# Tuning an antibody against a bacterial deaminase-reductase domain protein

The target, a bifunctional deaminase-reductase C-terminal domain-containing protein from Gammaproteobacteria: MFGLGKQRLSLSTKECELIDNQISEVLHNVMARLISGDFLVAGGTSVLIKKYEIDSRPLIISICDDGVVDIAGQEKNVESISSLLRKNQ

The starting antibody Fv: VH: QVHLQQSGAELLRPGTSVKMSCKASGYTFTDFYIGWTKQRPGHGLEWIGDIDPEDGDTNYNEKFKGKATLTADKSSSTAYMQFSSLTSEDSAIYYCARRDSKSPYIYVSGYWGQGTSVTVSS VL: DIILTQDELSNPVTSGESVSISCRSSKSVVNSDGFDVLNWFLQRPGQSPQLLIYLALLRLSGVSDRFSGSGSGTDFTLEISRVKAEDVGVYYCQQTDEDTRTFGGGTKLEIK

Modelled complex:
Amino acid sequence: MFGLGKQRLSLSTKECELIDNQISEVLHNVMARLISGDFLVAGGTSVLIKKYEIDSRPLIISICDDGVVDIAGQEKNVESISSLLRKNQ
Amino acid sequence: QVHLQQSGAELLRPGTSVKMSCKASGYTFTDFYIGWTKQRPGHGLEWIGDIDPEDGDTNYNEKFKGKATLTADKSSSTAYMQFSSLTSEDSAIYYCARRDSKSPYIYVSGYWGQGTSVTVSS
Amino acid sequence: DIILTQDELSNPVTSGESVSISCRSSKSVVNSDGFDVLNWFLQRPGQSPQLLIYLALLRLSGVSDRFSGSGSGTDFTLEISRVKAEDVGVYYCQQTDEDTRTFGGGTKLEIK
Repeated sequence: MFGLGKQRLSLSTKECELIDNQISEVLHNVMARLISGDFLVAGGTSVLIKKYEIDSRPLIISICDDGVVDIAGQEKNVESISSLLRKNQ
Repeated sequence: QVHLQQSGAELLRPGTSVKMSCKASGYTFTDFYIGWTKQRPGHGLEWIGDIDPEDGDTNYNEKFKGKATLTADKSSSTAYMQFSSLTSEDSAIYYCARRDSKSPYIYVSGYWGQGTSVTVSS
Repeated sequence: DIILTQDELSNPVTSGESVSISCRSSKSVVNSDGFDVLNWFLQRPGQSPQLLIYLALLRLSGVSDRFSGSGSGTDFTLEISRVKAEDVGVYYCQQTDEDTRTFGGGTKLEIK
């Protein structure tokens, strides 16, 4: 069964820029391509949002200033990337 | 503690105008757009327009061009909306909201004022 | 012009059950950066709208995990699990593509 998936992570590093660098390295290593990025404040929380492409499928990453990371996209990709991010801590 | 405090209820006659206010606190007023939304009783939400308080740049829903005028006063951290040539169709609750995004591509409004009730009656 | 259509719920919902609220767009709400710029709001009786979901999928920090957004392009769904009395109100979808901000007509949630 294939579909869209979502996961939320709390990484050990709480600095948004450092989290972004860690995620960018992981995604580069799996040949993901950065499509776009935006910075916003949502409900009092600063959030960095990036869209990547893996195997012609979108993957959305959001990084909250409290260190919470959301990953959304194709279920297989979300699971794979989440696993890699947890391991790289 | 971002807060948007709107001016009080208005009772007005047809053919007049009204200017309502939205005072911002708890953040740097010029860093975020202020948007305005209309809600008539028993109806949904209808976007009117946005203003950038930094330079006064505006973006209007075509339906409200010539009807609504958006302004902002940096020194008082207050956004204003003026409606002209009032009719009974203008009787509504009007909300201001902060656009919580610096992105030109993403529009997210997480902070809303309490609303200003406008009643237009003959 | 983009028109968002929301269906009415046919009956009040039983507390503790799940409900799905639909939003259909007259054309794609995918912006030039490839994001589905579709938000979901709840307006409780007598209150200002409250943002729940942005970019179709992302739950705002502090919003209950009982709320979940799904869909892309033109067809979107807000799922509410284990419905509570505090969920009563009108749910609006909103698109923000092409320098416009269009709301759907709203879907009223009532609990029997």

The site is mostly β-strand. The antibody's heavy chain (HC) lies along target residues Asp38 to Gly44, while its light chain (LC) covers Ala42, Ile49 and Ser62 and reaches Lys6. Antibody residues carry HC or LC and are numbered sequentially along each chain; unprefixed residues are the target's. Nothing here is measured: all structures and binding effects are computational predictions.

## 1. HC Lys102Val and LC Asp33Glu

HC Lys102 grazes Phe39. LC Asp33 forms a backbone hydrogen bond with Ser36 and sits near the like-charged Asp38. How does this pair of replacements look for binding?

Poor; predicted binding deteriorates, and the complex cannot be modelled reliably. Glutamate keeps the negative charge near Asp38, but either replacement could be responsible.

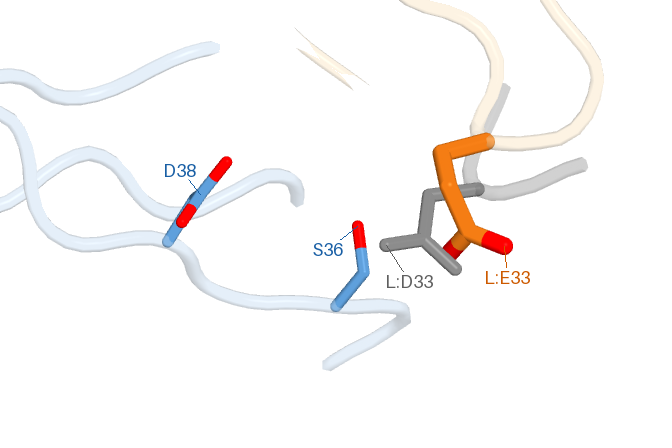
LC Asp33Glu beside Ser36 and Asp38, with the old side chain gray, the new one orange and target residues blue. Only one of the repeated predictions is pictured each time, with dashes for its possible hydrogen bonds; the text goes by what most predictions agree on, which may be fewer bonds.

## 2. HC Phe32Tyr and LC Leu58Phe

HC Phe32 rests against Val41, and LC Leu58 against Ile49 and Ser62. Is this variant a tighter or a looser binder than the starting design?

Tighter, by prediction, and both replacements are kept. HC Tyr32 still meets Val41, LC Phe58 extends to Ile60 and Asp70, and LC Arg59 gains a backbone hydrogen bond with Arg8. The ring at LC 58 plausibly covers more of the sheet, though the credit cannot be divided.

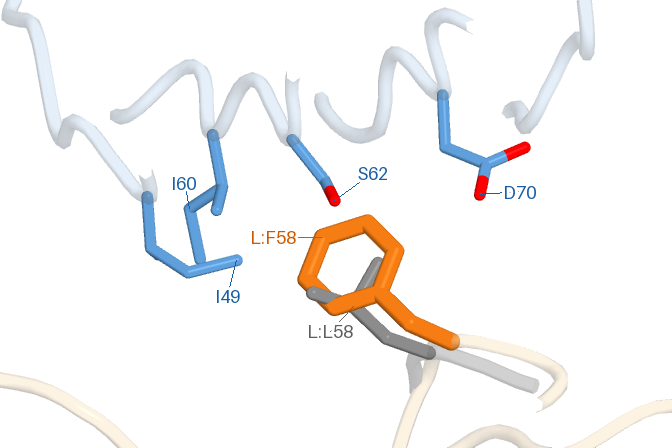
LC Leu58Phe with Ile49, Ile60, Ser62 and Asp70.

## 3. LC Leu60Pro

LC Leu60 touches Ala42 and Gly43. With proline there, does the antibody hold on any differently?

Yes, it is predicted to hold on far better, and this becomes the best design so far. LC Pro60 touches only Ala42, but LC Ser61 now meets Gly43 and hydrogen-bonds to Asp66, while HC Ser101 bonds to the Phe39 backbone. HC Tyr111 lets go of Gly43 and Gly44. Compact, rigid proline may let the surrounding loops settle more favorably.

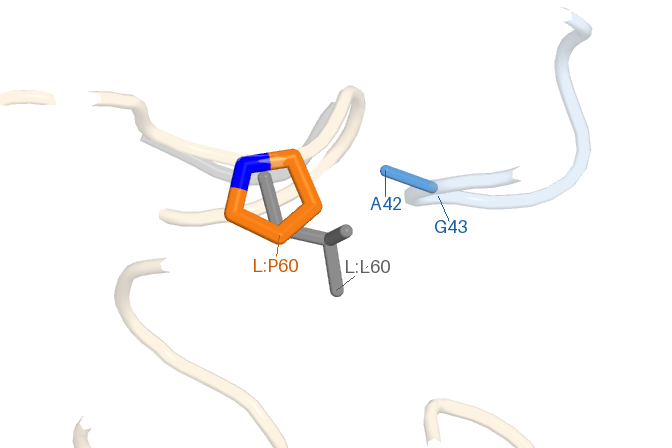
LC Leu60Pro beside Ala42 and Gly43.

## 4. LC Leu57Asn

LC Leu57 hydrogen-bonds to Lys6 through its backbone. Does the asparagine variant bind less well than the best design so far?

Yes, far less well in the prediction, with no dependable placement on the target. Asparagine could make the same backbone bond, so that contact does not explain the loss.

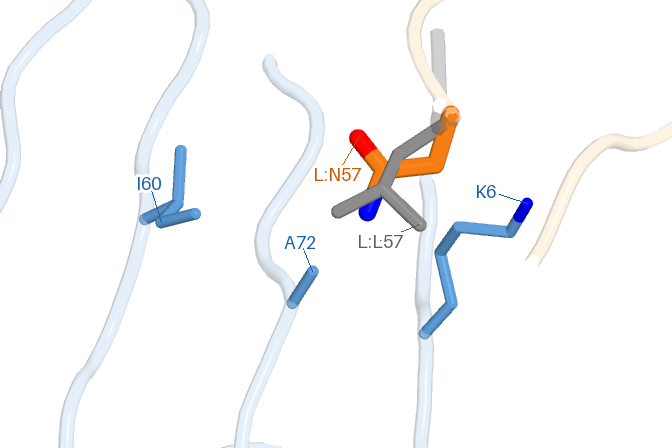
LC Leu57Asn laid onto the earlier design's pose, near Lys6, Ile60 and Ala72.

## 5. LC Leu57Tyr

If we instead give that same Lys6 partner, LC Leu57, a tyrosine side chain, does binding go down?

Yes, predicted binding drops sharply. The backbone bond survives and the ring reaches Leu4, but LC Asp33 loses Ser36 and LC Phe35 loses Lys50. Since both a smaller and a larger residue fare badly, leucine's shape and hydrophobicity may help position the light-chain loops.

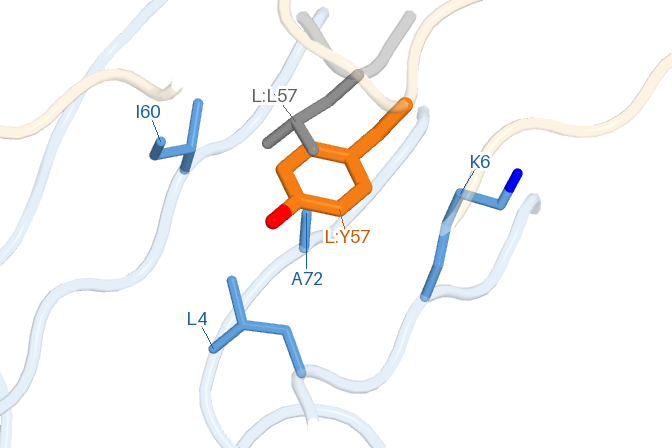
LC Leu57Tyr with Leu4, Lys6, Ile60 and Ala72.

## 6. HC Ser101Trp

HC Ser101 bonds to the Phe39 backbone and lies against Leu40. Does a tryptophan variant retain, exceed or fall short of the best design so far?

Its computed binding falls far short, and its position on the target is uncertain. Tryptophan is probably too bulky so close to the strand.

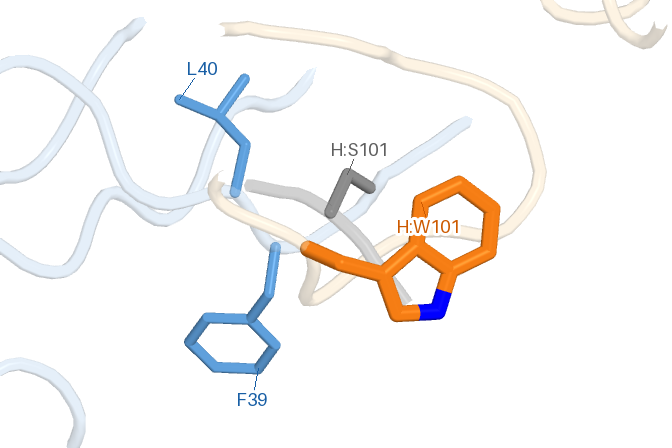
HC Ser101Trp beside Phe39 and Leu40.

## 7. HC Ser103Ile and LC Leu57Glu

HC Ser103 hydrogen-bonds to Asp38, and LC Leu57 to Lys6. How does this combination look for binding?

Very poor; predicted binding collapses, and no trustworthy complex emerges. Isoleucine has no hydroxyl to offer Asp38, but replacing LC Leu57 has already proved costly alone, so the blame is unclear.

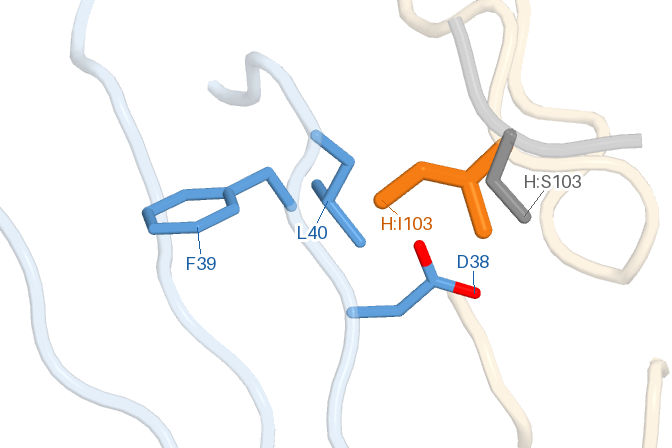
HC Ser103Ile laid onto the earlier design's pose, near Asp38, Phe39 and Leu40.

## 8. HC Asp100Ile

HC Asp100 lies against Val41 and pairs with it backbone to backbone. Is the isoleucine variant tighter or looser than the best design so far?

Much looser, as computed, with the binding mode unresolved. A hydrophobic partner might seem to suit valine, but aspartate may support the loop shape that allows the backbone pairing.

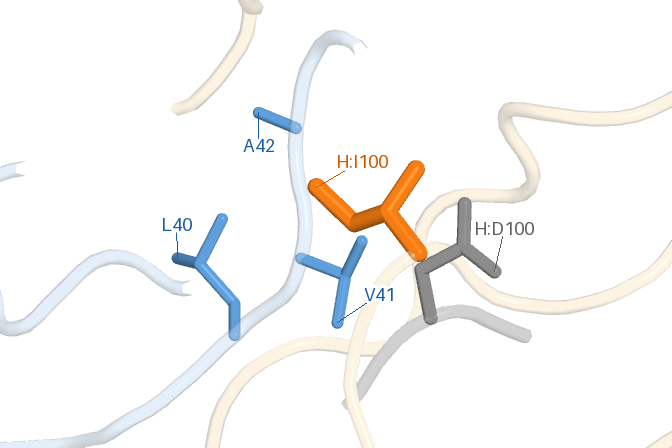
HC Asp100Ile laid onto the earlier design's pose, near Leu40, Val41 and Ala42.

## 9. LC Asp33Lys and LC Phe58Leu

LC Asp33 contacts Ser36 near Asp38, while LC Phe58 spans Ile49, Ile60, Ser62, Asp70 and Ala72. Do these replacements change the antibody's hold?

Yes, it is expected to lose much of its hold, and cannot be placed with confidence. Lysine could in principle attract Asp38, but any benefit may be swamped by losing the ring. The two effects cannot be separated.

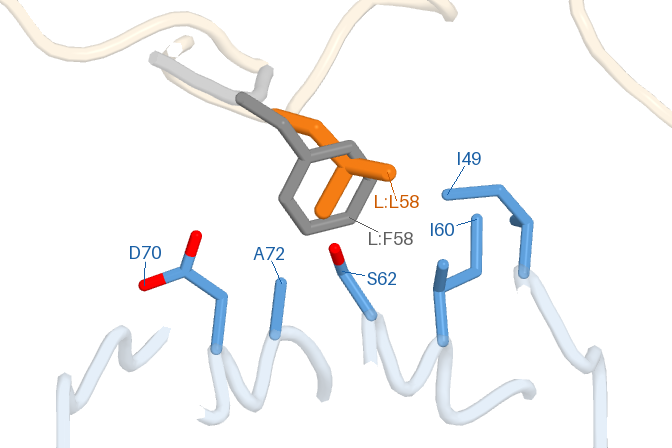
LC Phe58Leu with Ile49, Ile60, Ser62, Asp70 and Ala72.

## 10. LC Leu55Val and LC Pro60Phe

LC Leu55 sits on Ile49, and LC Pro60 on Ala42. Does this variant bind less well than the best design so far?

Yes, predicted binding is much weaker. LC Val55 hardly reaches Ile49. LC Phe60 adds Gly43, but the hydrogen bonds to Phe39, Arg8 and Asp66 vanish. This largely reverses the rearrangement seen with proline, although the shorter valine may also contribute.

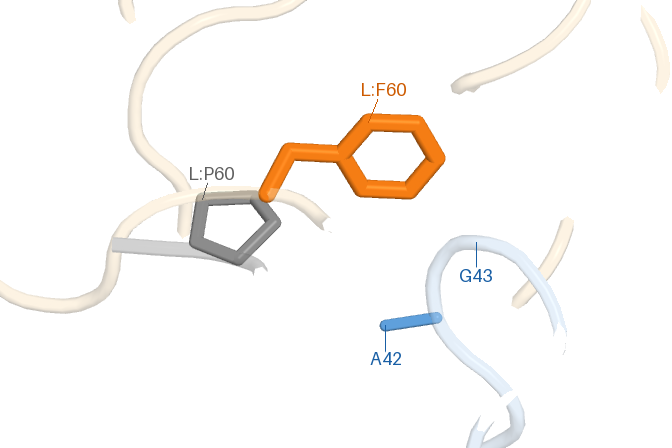
LC Pro60Phe beside Ala42 and Gly43.

## 11. LC Asp33Ala and LC Ser61His

LC Asp33 holds Ser36 close to Asp38; LC Ser61 touches Gly43 and bonds to Asp66. If we introduce alanine and histidine, does binding go down?

No, predicted binding holds about steady, and neither replacement is kept. LC Ala33 preserves the backbone bond without the charge. LC His61 keeps serine's contacts and adds Thr45 and Cys64. Both may be neutral, or their effects may cancel.

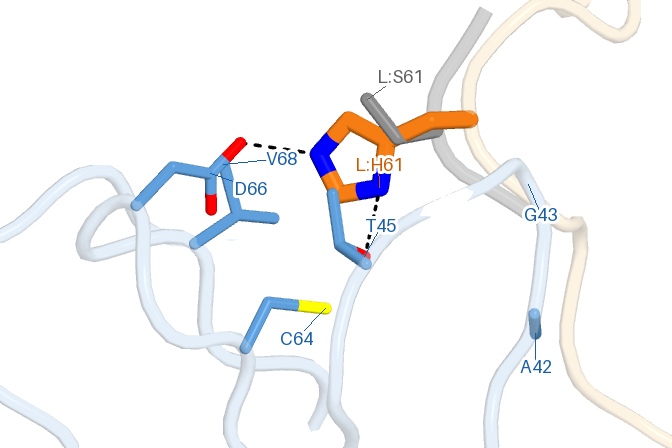
LC Ser61His with Gly43, Thr45, Cys64 and Asp66.

## 12. LC Tyr54Asn

LC Tyr54, a framework residue, lies over Leu40 and Ala42 and hydrogen-bonds to Ser62. Does asparagine retain, exceed or fall short of the present binding?

It falls far short in the prediction, leaving the complex ill-defined. Asparagine is probably too short and polar to cover the hydrophobic patch and also reach Ser62.

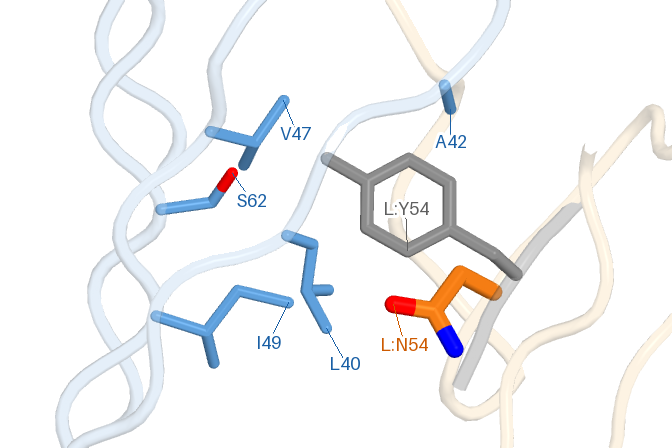
LC Tyr54Asn with Leu40, Ala42, Val47, Ile49 and Ser62.

## 13. HC Ile106His

HC Ile106 leans on Asp38 and Leu40. How does histidine look for binding?

Poor; computed binding declines. HC His106 keeps both contacts and adds a hydrogen bond to Asp38, while other contacts shift, with LC Ser61 leaving Gly43. The contacts offer no clear explanation, though the new bond may not repay the cost of shielding a polar ring from water.

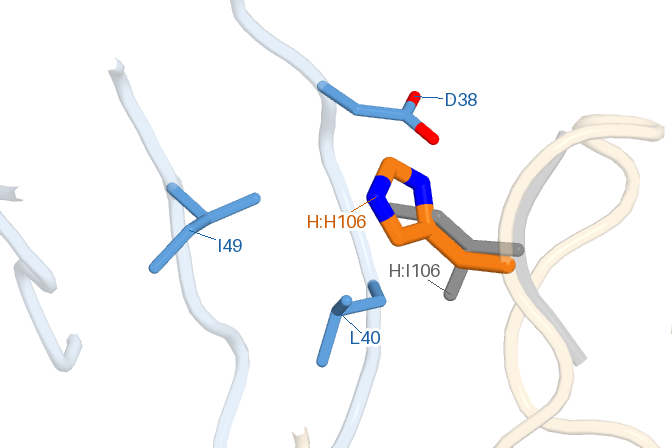
HC Ile106His with Asp38, Leu40 and Ile49.

## 14. HC Ile106Leu and LC Phe58Leu

HC Ile106 touches Asp38 and Leu40, and LC Phe58 covers the sheet around Ile49 and Ile60. Is a variant with leucine at both positions tighter or looser?

Far looser, by prediction, with no reliable docking arrangement. Both variants that remove LC Phe58 fare badly, suggesting that the ring matters, but each carries another replacement.

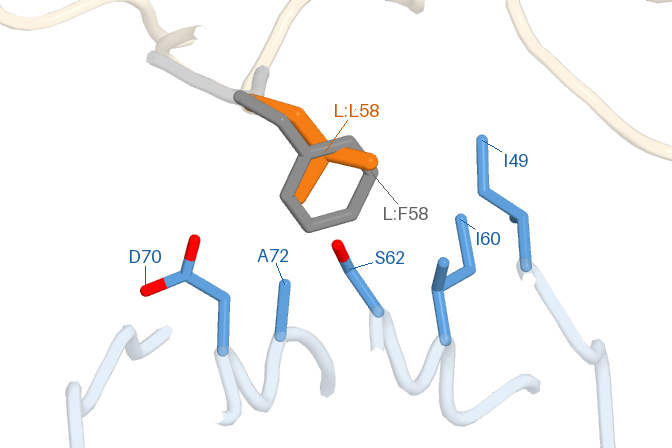
LC Phe58Leu with Ile49, Ile60, Ser62, Asp70 and Ala72.

## 15. HC Ser103Asn and LC Tyr54Glu

HC Ser103 bonds to Asp38, while LC Tyr54 meets Leu40, Ala42 and Ser62. Does swapping both alter the antibody's hold?

Yes, the predicted hold weakens greatly, and the modelled placement is doubtful. Losing the tyrosine ring could suffice, as in variant 12, so this says little about HC Asn103.

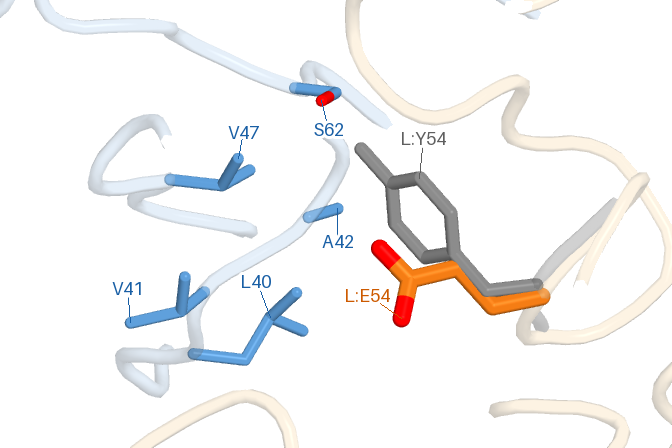
LC Tyr54Glu laid onto the earlier design's pose, near Leu40, Ala42, Val47 and Ser62.

## 16. LC Asp33Leu

LC Asp33 bonds to Ser36 through its backbone, with its charge near Asp38. Does the leucine variant bind less well than the best design so far?

No, it is predicted to bind better, and it is kept. LC Leu33 preserves the bond and nestles against Ser36 and Asp38. LC Tyr54 gains Val47, and HC Val108 takes over Leu40 from HC Ile106. Leucine likely both removes repulsion and supplies packing that alanine lacks.

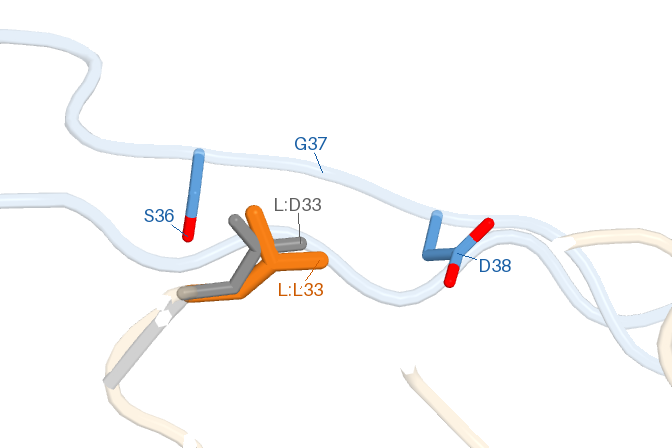
LC Asp33Leu beside Ser36, Gly37 and Asp38.

## What the target wants

The best design overall is variant 16: VH: QVHLQQSGAELLRPGTSVKMSCKASGYTFTDYYIGWTKQRPGHGLEWIGDIDPEDGDTNYNEKFKGKATLTADKSSSTAYMQFSSLTSEDSAIYYCARRDSKSPYIYVSGYWGQGTSVTVSS VL: DIILTQDELSNPVTSGESVSISCRSSKSVVNSLGFDVLNWFLQRPGQSPQLLIYLALFRPSGVSDRFSGSGSGTDFTLEISRVKAEDVGVYYCQQTDEDTRTFGGGTKLEIK

It carries HC Phe32Tyr with LC Asp33Leu, Leu58Phe and Leu60Pro. Its interface is confidently modelled, and its predicted binding is far better than the start's.

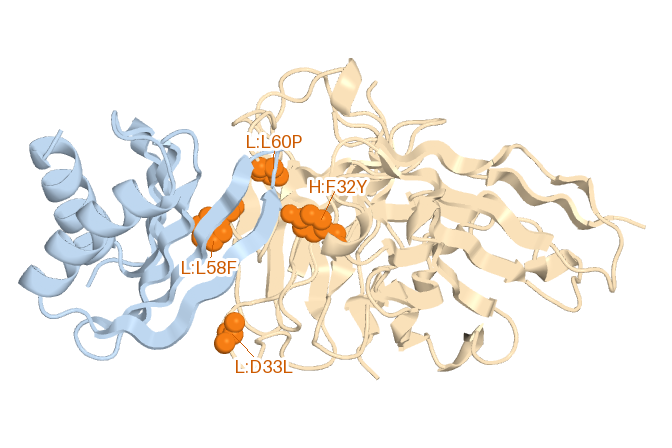
The final complex, with the target pale blue, the antibody pale orange and side chains that differ from the start as orange spheres.

Along the Asp38 to Val41 strand, the predictions favor small polar residues at HC Asp100 and Ser101, which hydrogen-bond to the target's backbone, and isoleucine over histidine at HC 106. HC Ser103 supplies a bond to Asp38, though it is never tested alone.

Over the sheet they favor aromatic rings: LC Tyr54 on Leu40, Ala42 and Val47, and probably LC Phe58 on Ile49 and Ile60. They also favor proline at LC 60 beside Ala42, leucine at LC 57 by Lys6, and uncharged leucine at LC 33 beside Asp38.

They argue against bulky or hydrophobic replacements at HC 100 and 101, shorter polar residues at LC 54, and a negative charge at LC 33. Extra contacts or hydrogen bonds alone do not ensure better predicted binding.